Interviewer: The target is a bacterial thioesterase domain-containing protein, possibly just one domain of it: MYSQAPINRFFQPKLSVSKGFAELTIEIRNDFHHAAGAAHGAVYFKAVDDAAFFAANSLEPDFFVLTSSITIFFLRPIQSGTLIAKGKVVQNSKTLIIAESNLFDNRGKEIGRGIGSFAKSKIRLTPEIGYFAPTNEQKEL

The starting binder is an antibody Fv, numbered sequentially along each chain: VH: QVQLVQSGAEVKKPGASVKVSCKAFGYTFTNSLIHWVRQAPGQGLEWVGLIIPDSGITNYAQKFQGRVTMTRDTSISTAYMELSRLRSDDTAVYYCARQNKGTPWLDIWGQGTMVTVSS VL: DIQMTQSPSSVSASVGDRVTIACRASESVIEVLNWYQQRPGKAPQLLIYAADDLHSGVPSRFSGSGSGTDFTLTINSLQPEDFATYYCQQHLSFLLTFGGGTKLEIK

This is the structural model for those sequences.
Amino acid sequence: MYSQAPINRFFQPKLSVSKGFAELTIEIRNDFHHAAGAAHGAVYFKAVDDAAFFAANSLEPDFFVLTSSITIFFLRPIQSGTLIAKGKVVQNSKTLIIAESNLFDNRGKEIGRGIGSFAKSKIRLTPEIGYFAPTNEQKEL
Amino acid sequence: QVQLVQSGAEVKKPGASVKVSCKAFGYTFTNSLIHWVRQAPGQGLEWVGLIIPDSGITNYAQKFQGRVTMTRDTSISTAYMELSRLRSDDTAVYYCARQNKGTPWLDIWGQGTMVTVSS
Amino acid sequence: DIQMTQSPSSVSASVGDRVTIACRASESVIEVLNWYQQRPGKAPQLLIYAADDLHSGVPSRFSGSGSGTDFTLTINSLQPEDFATYYCQQHLSFLLTFGGGTKLEIK
């Protein structure tokens, strides 16, 4: 379960997913700040990675996708308010899915972006293994 | 002197493949993205795709998926674009262009490579 | 895909004239809109980035404006070297798209 993961208790993201798309929001708190008083790059990474990952995974309902690589660009600082990440699949091939993610502040200004490569896996989503983090053979291993 | 230098003109028959090279000078190749853009004679600019040299991530325009392959050799700061199953409407000048780091614009362009596909 | 529409497709003008070129996106690109100049027989060159920021070395007679879906490029007091083709291009997505181009010709 996405919201029950310990990392998500800290970030408190809200996620919605549709076919080839994901939207994630995170409310920026002072404990997300680096020494210069804006959100740490880790918050950008969390938002970019999750939005791109869940957009990609939405095209594989029976199997996990595995992040092969992701590249993140920091464009503008955000100090407070809502960070909005919009993930979109941009390429779906036999072995790989490419998804991008754009990050916005609550004014609609782009603050970051990313693009990731996601491998289609053979790991099935099954009830007895609880849909945990993907590995080559098991979730949550 | 930051620049991109491309391989020379190519003449191909329909059904063949072409591989164009783009060598980077004067900057750290792995700190950028390389885009490929083509221009048919008398026509506008058409984006073909990109490669991120550091990670090898590629992204292609839908029109070219299945026919284009973009690669790089970071040891010689060179990007490549290969287009297969060539048709006469692939006749164009092919440019490589740099996106420096995360800046969303193309600040340096190669001189272009004319690819002519004729029977 | 985000479609970019330029108008006009061509314009005839004289040295010293003021010219405005329009670019419209099919959906908001915020300010992530660039302009390129292509002189005959040459590669394109970056002219304006982020809708209104002049690239290094670009004369101040060039200016850009707009946000969201509607953008303009303005050239004040045309010079002989400004007769070229101009392209807008969105970079909000990694799936880049260009406008169809505007050819600026001497009258």
């Amino acid at each position: 379960m996405y919201s029950q993961a310990p990392i998500n208790r800290f970030f408190q993201p809200k996620l919605s997913v549709s076919k080839g798309f994901a939207e994630l929001t995170i409310e920026i708190r002072n404990d997300f700040h680096h020494a210069a008083g804006a959100a740490h790059g880790a918050v950008y990474f969390k938002a970019v990675d999750d939005a791109a990952f869940f957009a990609a995974n939405s095209l594989e309902p029976d199997f996990f996708v595995l992040t092969s690589s992701i590249t993140i660009f920091f464009l503008r600082p955000i100090q407070s308010g809502t960070l909005i990440a919009k993930g979109k699949v941009v390429q779906n091939s036999k072995t790989l899915i490419i998804a991008e993610s754009n990050l916005f502040d609550n004014r609609g200004k782009e603050i970051g972006r990313g693009i990731g490569s996601f491998a289609k896996s053979k790991i099935r989503l099954t009830p007895e293994i609880g849909y945990f983090a993907p590995t080559n053979e098991q979730k949550e291993l | 002197q930051v620049q991109l230098v491309q391989s020379g003109a190519e003449v191909k028959k329909p059904g063949a493949s072409v591989k164009v090279s783009c060598k980077a000078f004067g900057y750290t190749f792995t700190n950028s993205l390389i885009h490929w853009v083509r221009q048919a004679p008398g026509q506008g600019l058409e984006w073909v795709g990109l490669i991120i040299p550091d990670s090898g991530i590629t992204n292609y325009a839908q029109k070219f998926q299945g026919r284009v392959t973009m690669t790089r050799d970071t040891s010689i700061s060179t990007a490549y674009m290969e287009l297969s199953r060539l048709r006469s409407d692939d006749t164009a000048v092919y440019y490589c262009a740099r996106q420096n780091k995360g800046t969303p614009w193309l600040d340096i362009w190669g001189q272009g490579t004319m690819v002519t596909v004729s029977s | 895909d985000i479609q970019m529409t330029q108008s006009p497709s061509s314009v005839s003008a004289s040295v010293g004239d003021r010219v405005t070129i329009a670019c419209r996106a099919s959906e908001s690109v915020i300010e992530v809109l660039n302009w390129y100049q292509q002189r005959p027989g040459k590669a394109p060159q970056l002219l304006i980035y982020a809708a209104d920021d002049l690239h290094s070395g670009v004369p101040s007679r060039f200016s850009g404006s707009g946000s969201g879906t509607d953008f303009t490029l303005t050239i004040n007091s045309l010079q002989p070297e400004d007769f070229a083709t101009y392209y807008c291009q969105q970079h909000l997505s990694f799936l880049l798209t260009f406008g169809g181009g505007t050819k600026l010709e001497i009258k």

Where does it sit?

Designer: Across a set of target strands and their adjoining loops. The heavy chain covers target S69, T71, F73 and I115, while light-chain CDR3 reaches target E100, N102 and R113. All structures and outcomes here are computed rather than measured, so real binding may differ.

Interviewer: What does the light-chain swap I30S do?

Designer: It scores above the start and becomes the baseline, the design that further swaps build on. In CDR1, isoleucine rests against target F104, whereas serine hydrogen-bonds to the backbone of target G108. A small polar side chain may better suit this spot beside a target loop.

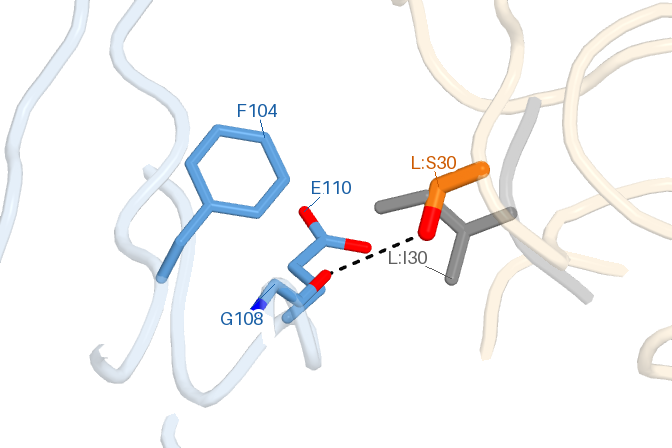
Light-chain I30S, with the old side chain gray, the new one orange, and target F104, G108 and E110 blue. Only one of the repeated predictions is pictured each time, with dashes for its possible hydrogen bonds; the text follows the consensus of the predictions, so the two can differ.

Interviewer: And heavy-chain N31S + G102D?

Designer: That scores level with the baseline, so neither swap is kept. Position 31 in CDR1 has no stable target contact either way. In CDR3, glycine grazes target F73, L75 and R113, and aspartate grazes F73, F74 and L75. Light-chain E31 gains a salt bridge to target R76 but stops leaning on K109, perhaps an even trade.

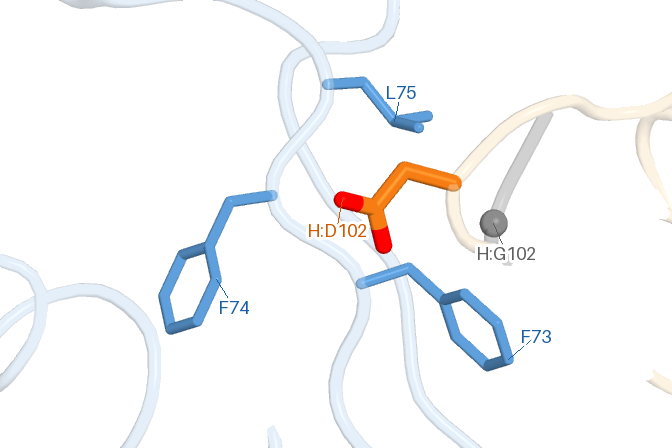
Heavy-chain G102D beside target F73, F74 and L75.

Interviewer: What about heavy-chain G102D + light-chain H91L?

Designer: This design scores below the baseline and is dropped. Light-chain H91, in CDR3, has a backbone hydrogen bond to target R113, but the variant cannot be placed reliably. Since G102D is tolerated alongside N31S, leucine is the likelier cause.

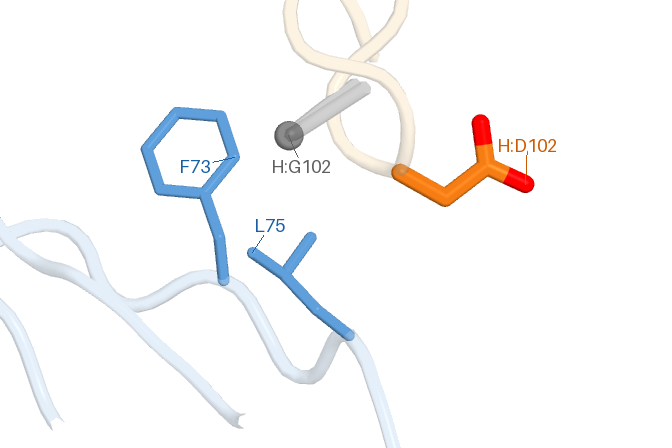
Heavy-chain G102D with target F73 and L75.

Interviewer: How does light-chain H91Q + S93K fare?

Designer: It scores far below the baseline. The original serine hydrogen-bonds to target E100, close to the histidine's link with target R113. Lysine might seem a natural partner for glutamate, but its length may not fit here. The new arrangement is uncertain, and either swap could contribute.

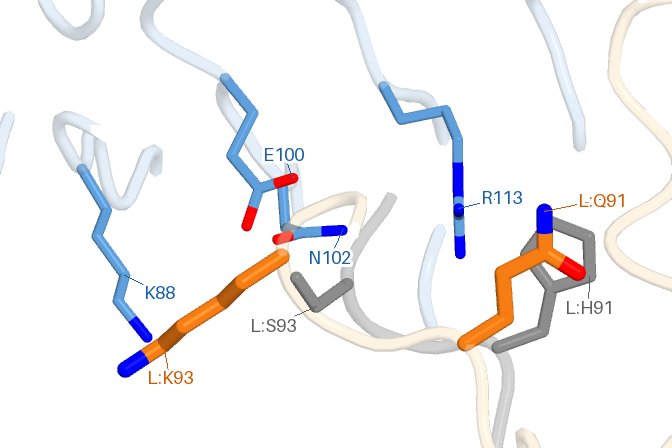
Light-chain H91Q + S93K laid onto the earlier design's pose, near target E100, N102 and R113.

Interviewer: What happens with heavy-chain I57V?

Designer: The score hardly moves, and isoleucine stays. This CDR2 residue lies against target I115, G116 and S117. Valine, one carbon shorter, only brushes target S69, I98 and S117, and light-chain E31 loses its packing against target K109. Those closer contacts apparently add little.

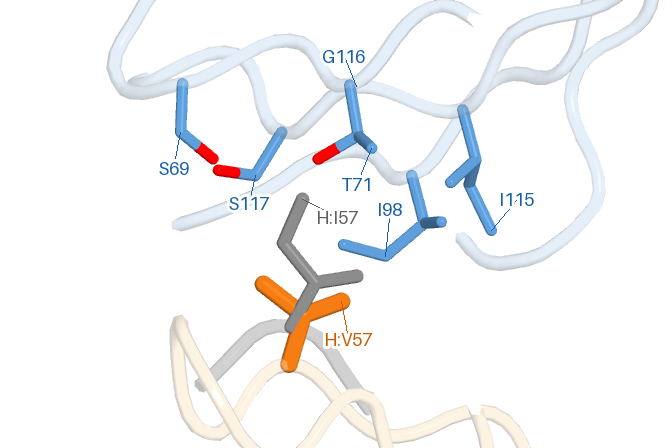
Heavy-chain I57V among target S69, I98, I115 and S117.

Interviewer: And heavy-chain K101L + light-chain L92F?

Designer: That pair scores far below the baseline. The lysine in heavy-chain CDR3 only skims target F73, while light-chain L92 nestles against target F104 and has a backbone hydrogen bond to N102. Phenylalanine may crowd that spot, though there is no dependable structure to show it, and losing the lysine could matter too.

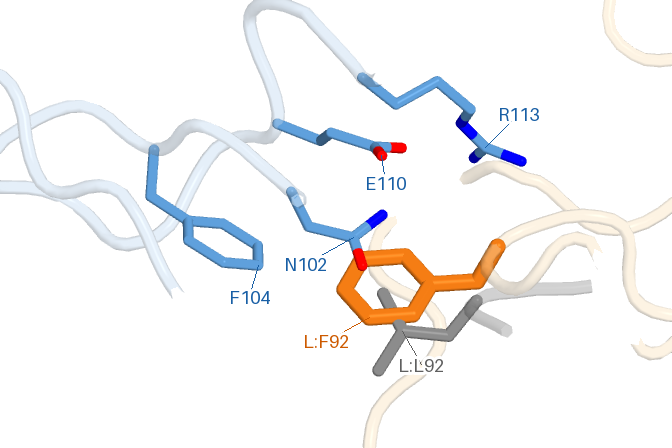
Light-chain L92F near target N102, F104, E110 and R113.

Interviewer: What comes of heavy-chain I57V + light-chain H91T?

Designer: It scores below the baseline. Valine again makes lighter contacts, but it is neutral alone, which points to threonine. The backbone hydrogen bond to target R113 survives, so the contacts do not explain the drop.

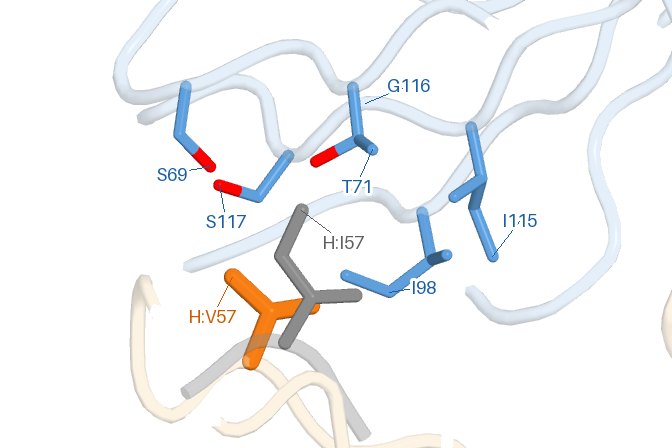
Heavy-chain I57V facing target S69, I98, I115 and S117.

Interviewer: How about light-chain V32W + H91E?

Designer: The design scores far below the baseline. V32, in light-chain CDR1, lightly touches target E110 and R113, and tryptophan may be too bulky there. Glutamate could in principle pair with target R113, but no trustworthy placement emerges to support that or to separate the swaps.

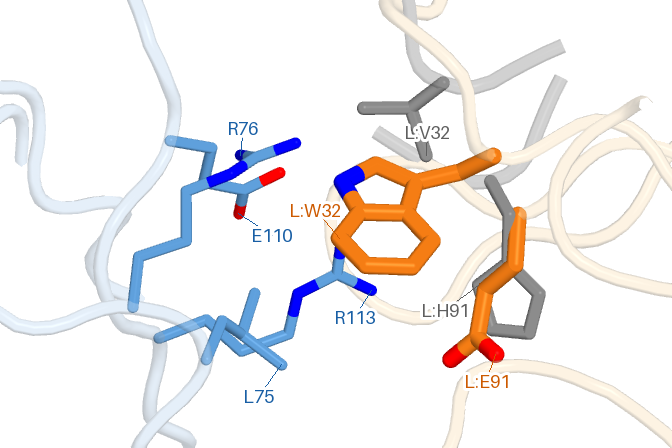
Light-chain V32W + H91E with target L75, R76, E110 and R113.

Interviewer: And heavy-chain G102D + light-chain L92D?

Designer: Its score falls far below the baseline. The new contacts are unclear, but aspartate replaces a hydrophobic neighbour of target F104 with a charge that would be costly to bury. That is the more plausible culprit, given that G102D can be tolerated.

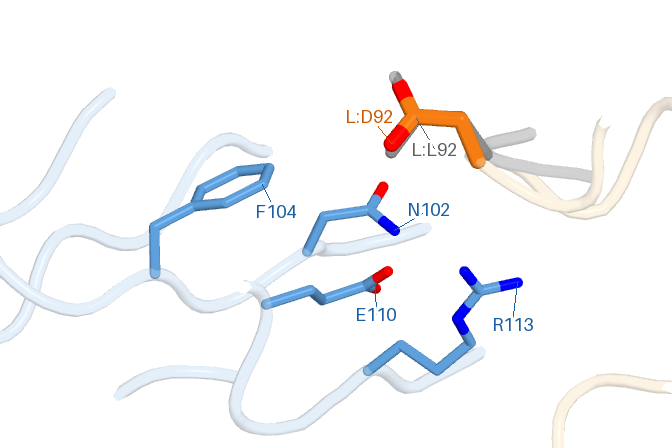
Light-chain L92D beside target N102, F104, E110 and R113.

Interviewer: What does heavy-chain P104W + light-chain F94W give?

Designer: A score far below the baseline. The proline, in heavy-chain CDR3, rests on target R113. Light-chain F94 fits among target F73, E100, R113, G114 and I115, with a backbone hydrogen bond to E100. The variant has no reliable placement, and either tryptophan may overfill this region.

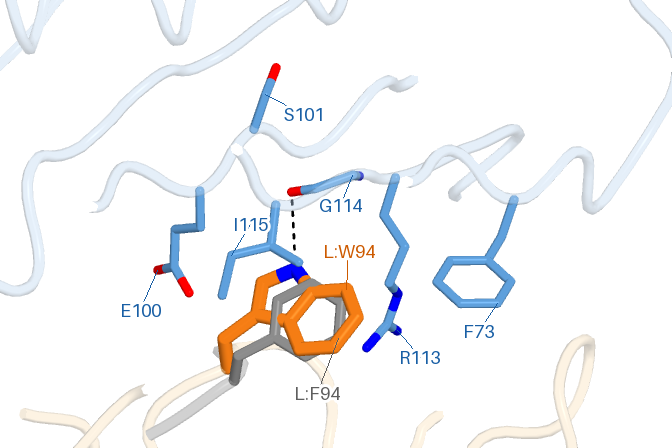
Light-chain F94W amid target F73, E100, R113, G114 and I115.

Interviewer: What about heavy-chain T58F + light-chain H91D?

Designer: This scores far below the baseline, which still carries only light-chain I30S. Heavy-chain T58, in CDR2, just reaches target Q91 and I98, and where the new side chains settle is uncertain. Both designs with an acid at light-chain 91 do poorly despite nearby target R113, though each also adds an aromatic residue elsewhere.

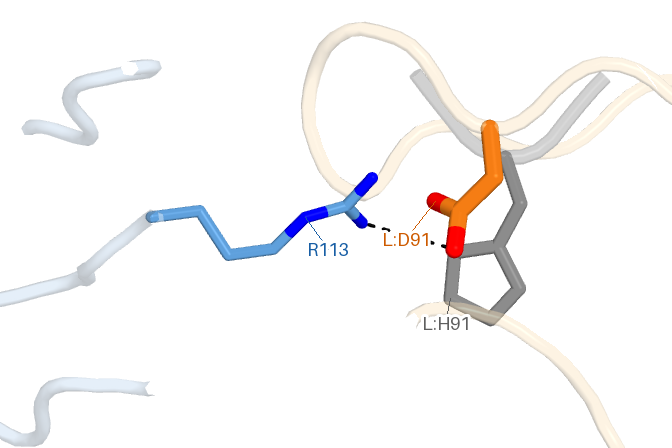
Light-chain H91D next to target R113.

Interviewer: And heavy-chain S55N + G102D?

Designer: The pair scores above the baseline, and both swaps carry forward. In CDR2, serine only brushes target S69 and T71, while the longer asparagine hydrogen-bonds to T71. The aspartate again grazes target F73, F74 and L75, and light-chain E31 loses its packing against target K109. The amide's reach plausibly explains the gain, but neither swap appears alone.

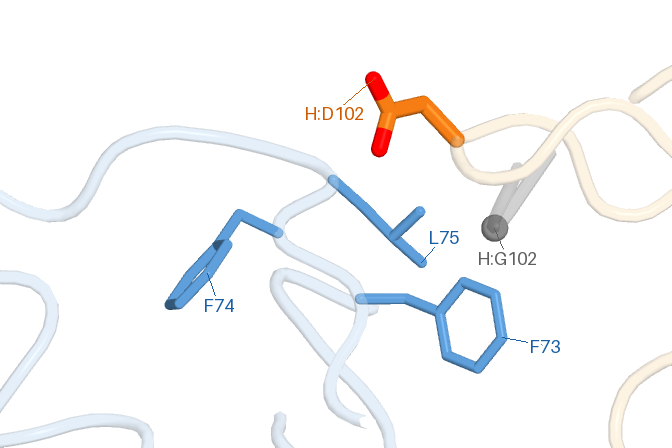
Heavy-chain G102D alongside target F73, F74 and L75.

Interviewer: How does light-chain E27A + S93K do?

Designer: It scores far below the new baseline. Position 27, in CDR1, makes no lasting target contact with either residue. At 93, serine's hydrogen bond to target E100 gives way to lysine lying against E100 and bonding to N102, while light-chain L95 loses its contact with target V90. Both S93K designs fare badly, suggesting that the short hydroxyl fits better.

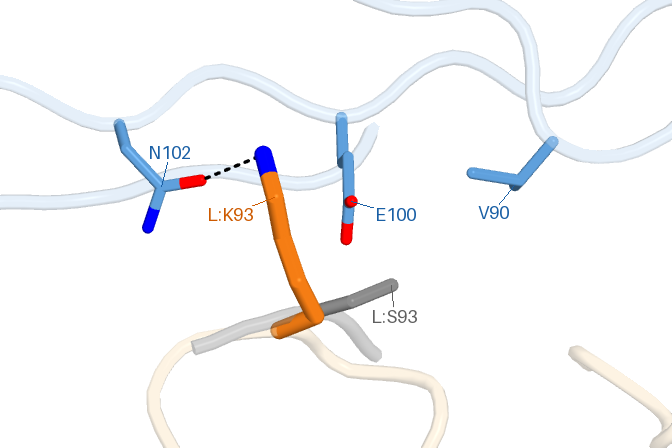
Light-chain S93K with target V90, E100 and N102.

Interviewer: What does heavy-chain P104G do?

Designer: It scores about even with the baseline and is not kept. Proline here only skims target R113, and glycine skims F73, L75 and R113. Elsewhere, heavy-chain N55 moves its hydrogen bond from target T71 to S69, heavy-chain N59 bonds to target Q91, and heavy-chain Q99 meets target F73. Heavy-chain I52 and I57 lose their packing against target T71 and S69, respectively, so gains and losses seem to cancel.

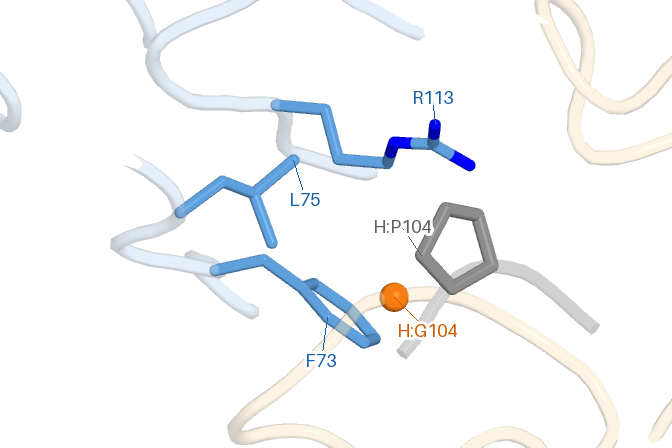
Heavy-chain P104G near target F73, L75 and R113.

Interviewer: And heavy-chain P53L + K101M?

Designer: The score is essentially unchanged, so the baseline stands. Neither residue at CDR2 position 53 steadily engages the target. Methionine lies against target F73 as lysine does in this baseline, suggesting that this contact uses the long side chain more than its charge.

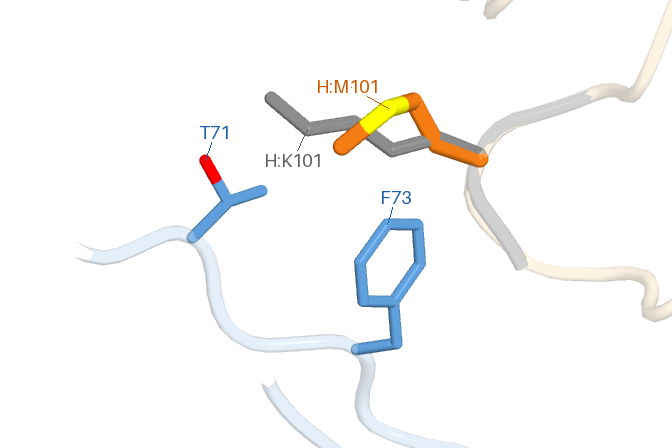
Heavy-chain K101M beside target T71 and F73.

Interviewer: What about heavy-chain P104G + light-chain H91N?

Designer: That design scores far above the baseline and replaces it. Glycine trades proline's faint contact with target R113 for faint ones with F73 and L75, and the other heavy-chain contacts shift as with P104G alone. Asparagine keeps the backbone hydrogen bond to target R113. Since glycine alone is neutral, asparagine makes the difference in this setting, though it may need the glycine. The contacts do not reveal why.

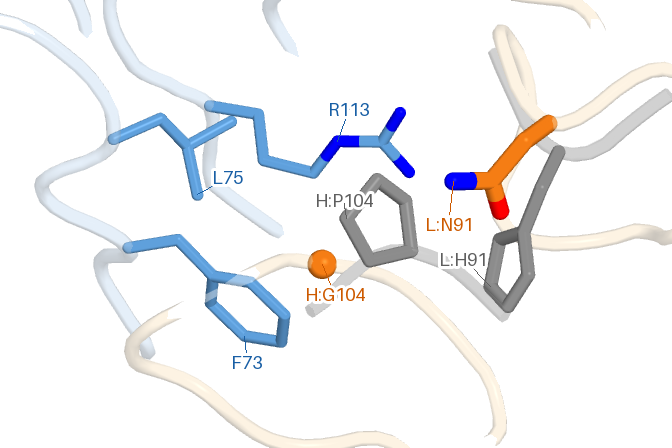
Heavy-chain P104G + light-chain H91N with target F73, L75 and R113.

Interviewer: Which design is best overall?

Designer: That one, which scores far above the start and has a confidently predicted interface. It carries heavy-chain S55N + G102D + P104G and light-chain I30S + H91N: VH: QVQLVQSGAEVKKPGASVKVSCKAFGYTFTNSLIHWVRQAPGQGLEWVGLIIPDNGITNYAQKFQGRVTMTRDTSISTAYMELSRLRSDDTAVYYCARQNKDTGWLDIWGQGTMVTVSS VL: DIQMTQSPSSVSASVGDRVTIACRASESVSEVLNWYQQRPGKAPQLLIYAADDLHSGVPSRFSGSGSGTDFTLTINSLQPEDFATYYCQQNLSFLLTFGGGTKLEIK

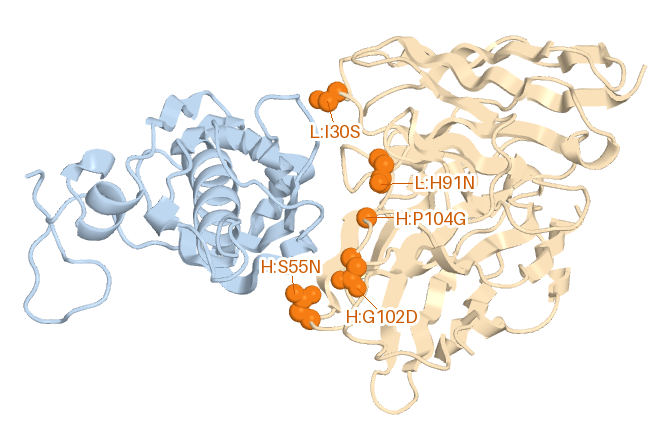
The whole final complex, with the target pale blue, the binder pale orange and side chains that differ from the start as orange spheres.

Interviewer: So what does this target want from a binder?

Designer: The predictions favor a closely fitted light-chain CDR3: leucine at 92 against target F104, a small hydroxyl at 93 for target E100, and phenylalanine at 94 among target F73, R113 and I115. They favor asparagine at light-chain 91, at least with glycine at heavy-chain 104.

Around that core, they prefer serine at light-chain 30 and a hydrogen-bonding amide at heavy-chain 55, seen only together with heavy-chain D102. Heavy-chain L33, Q99 and K101 cover target F73, while light-chain E31 and D53 form salt bridges with target K109 and R76. Heavy-chain 57 tolerates valine, and 101 tolerates methionine.

The predictions argue against lysine at light-chain 93, acids at light-chain 91 or 92, and larger aromatics in or beside the core, although those warnings all come from paired swaps.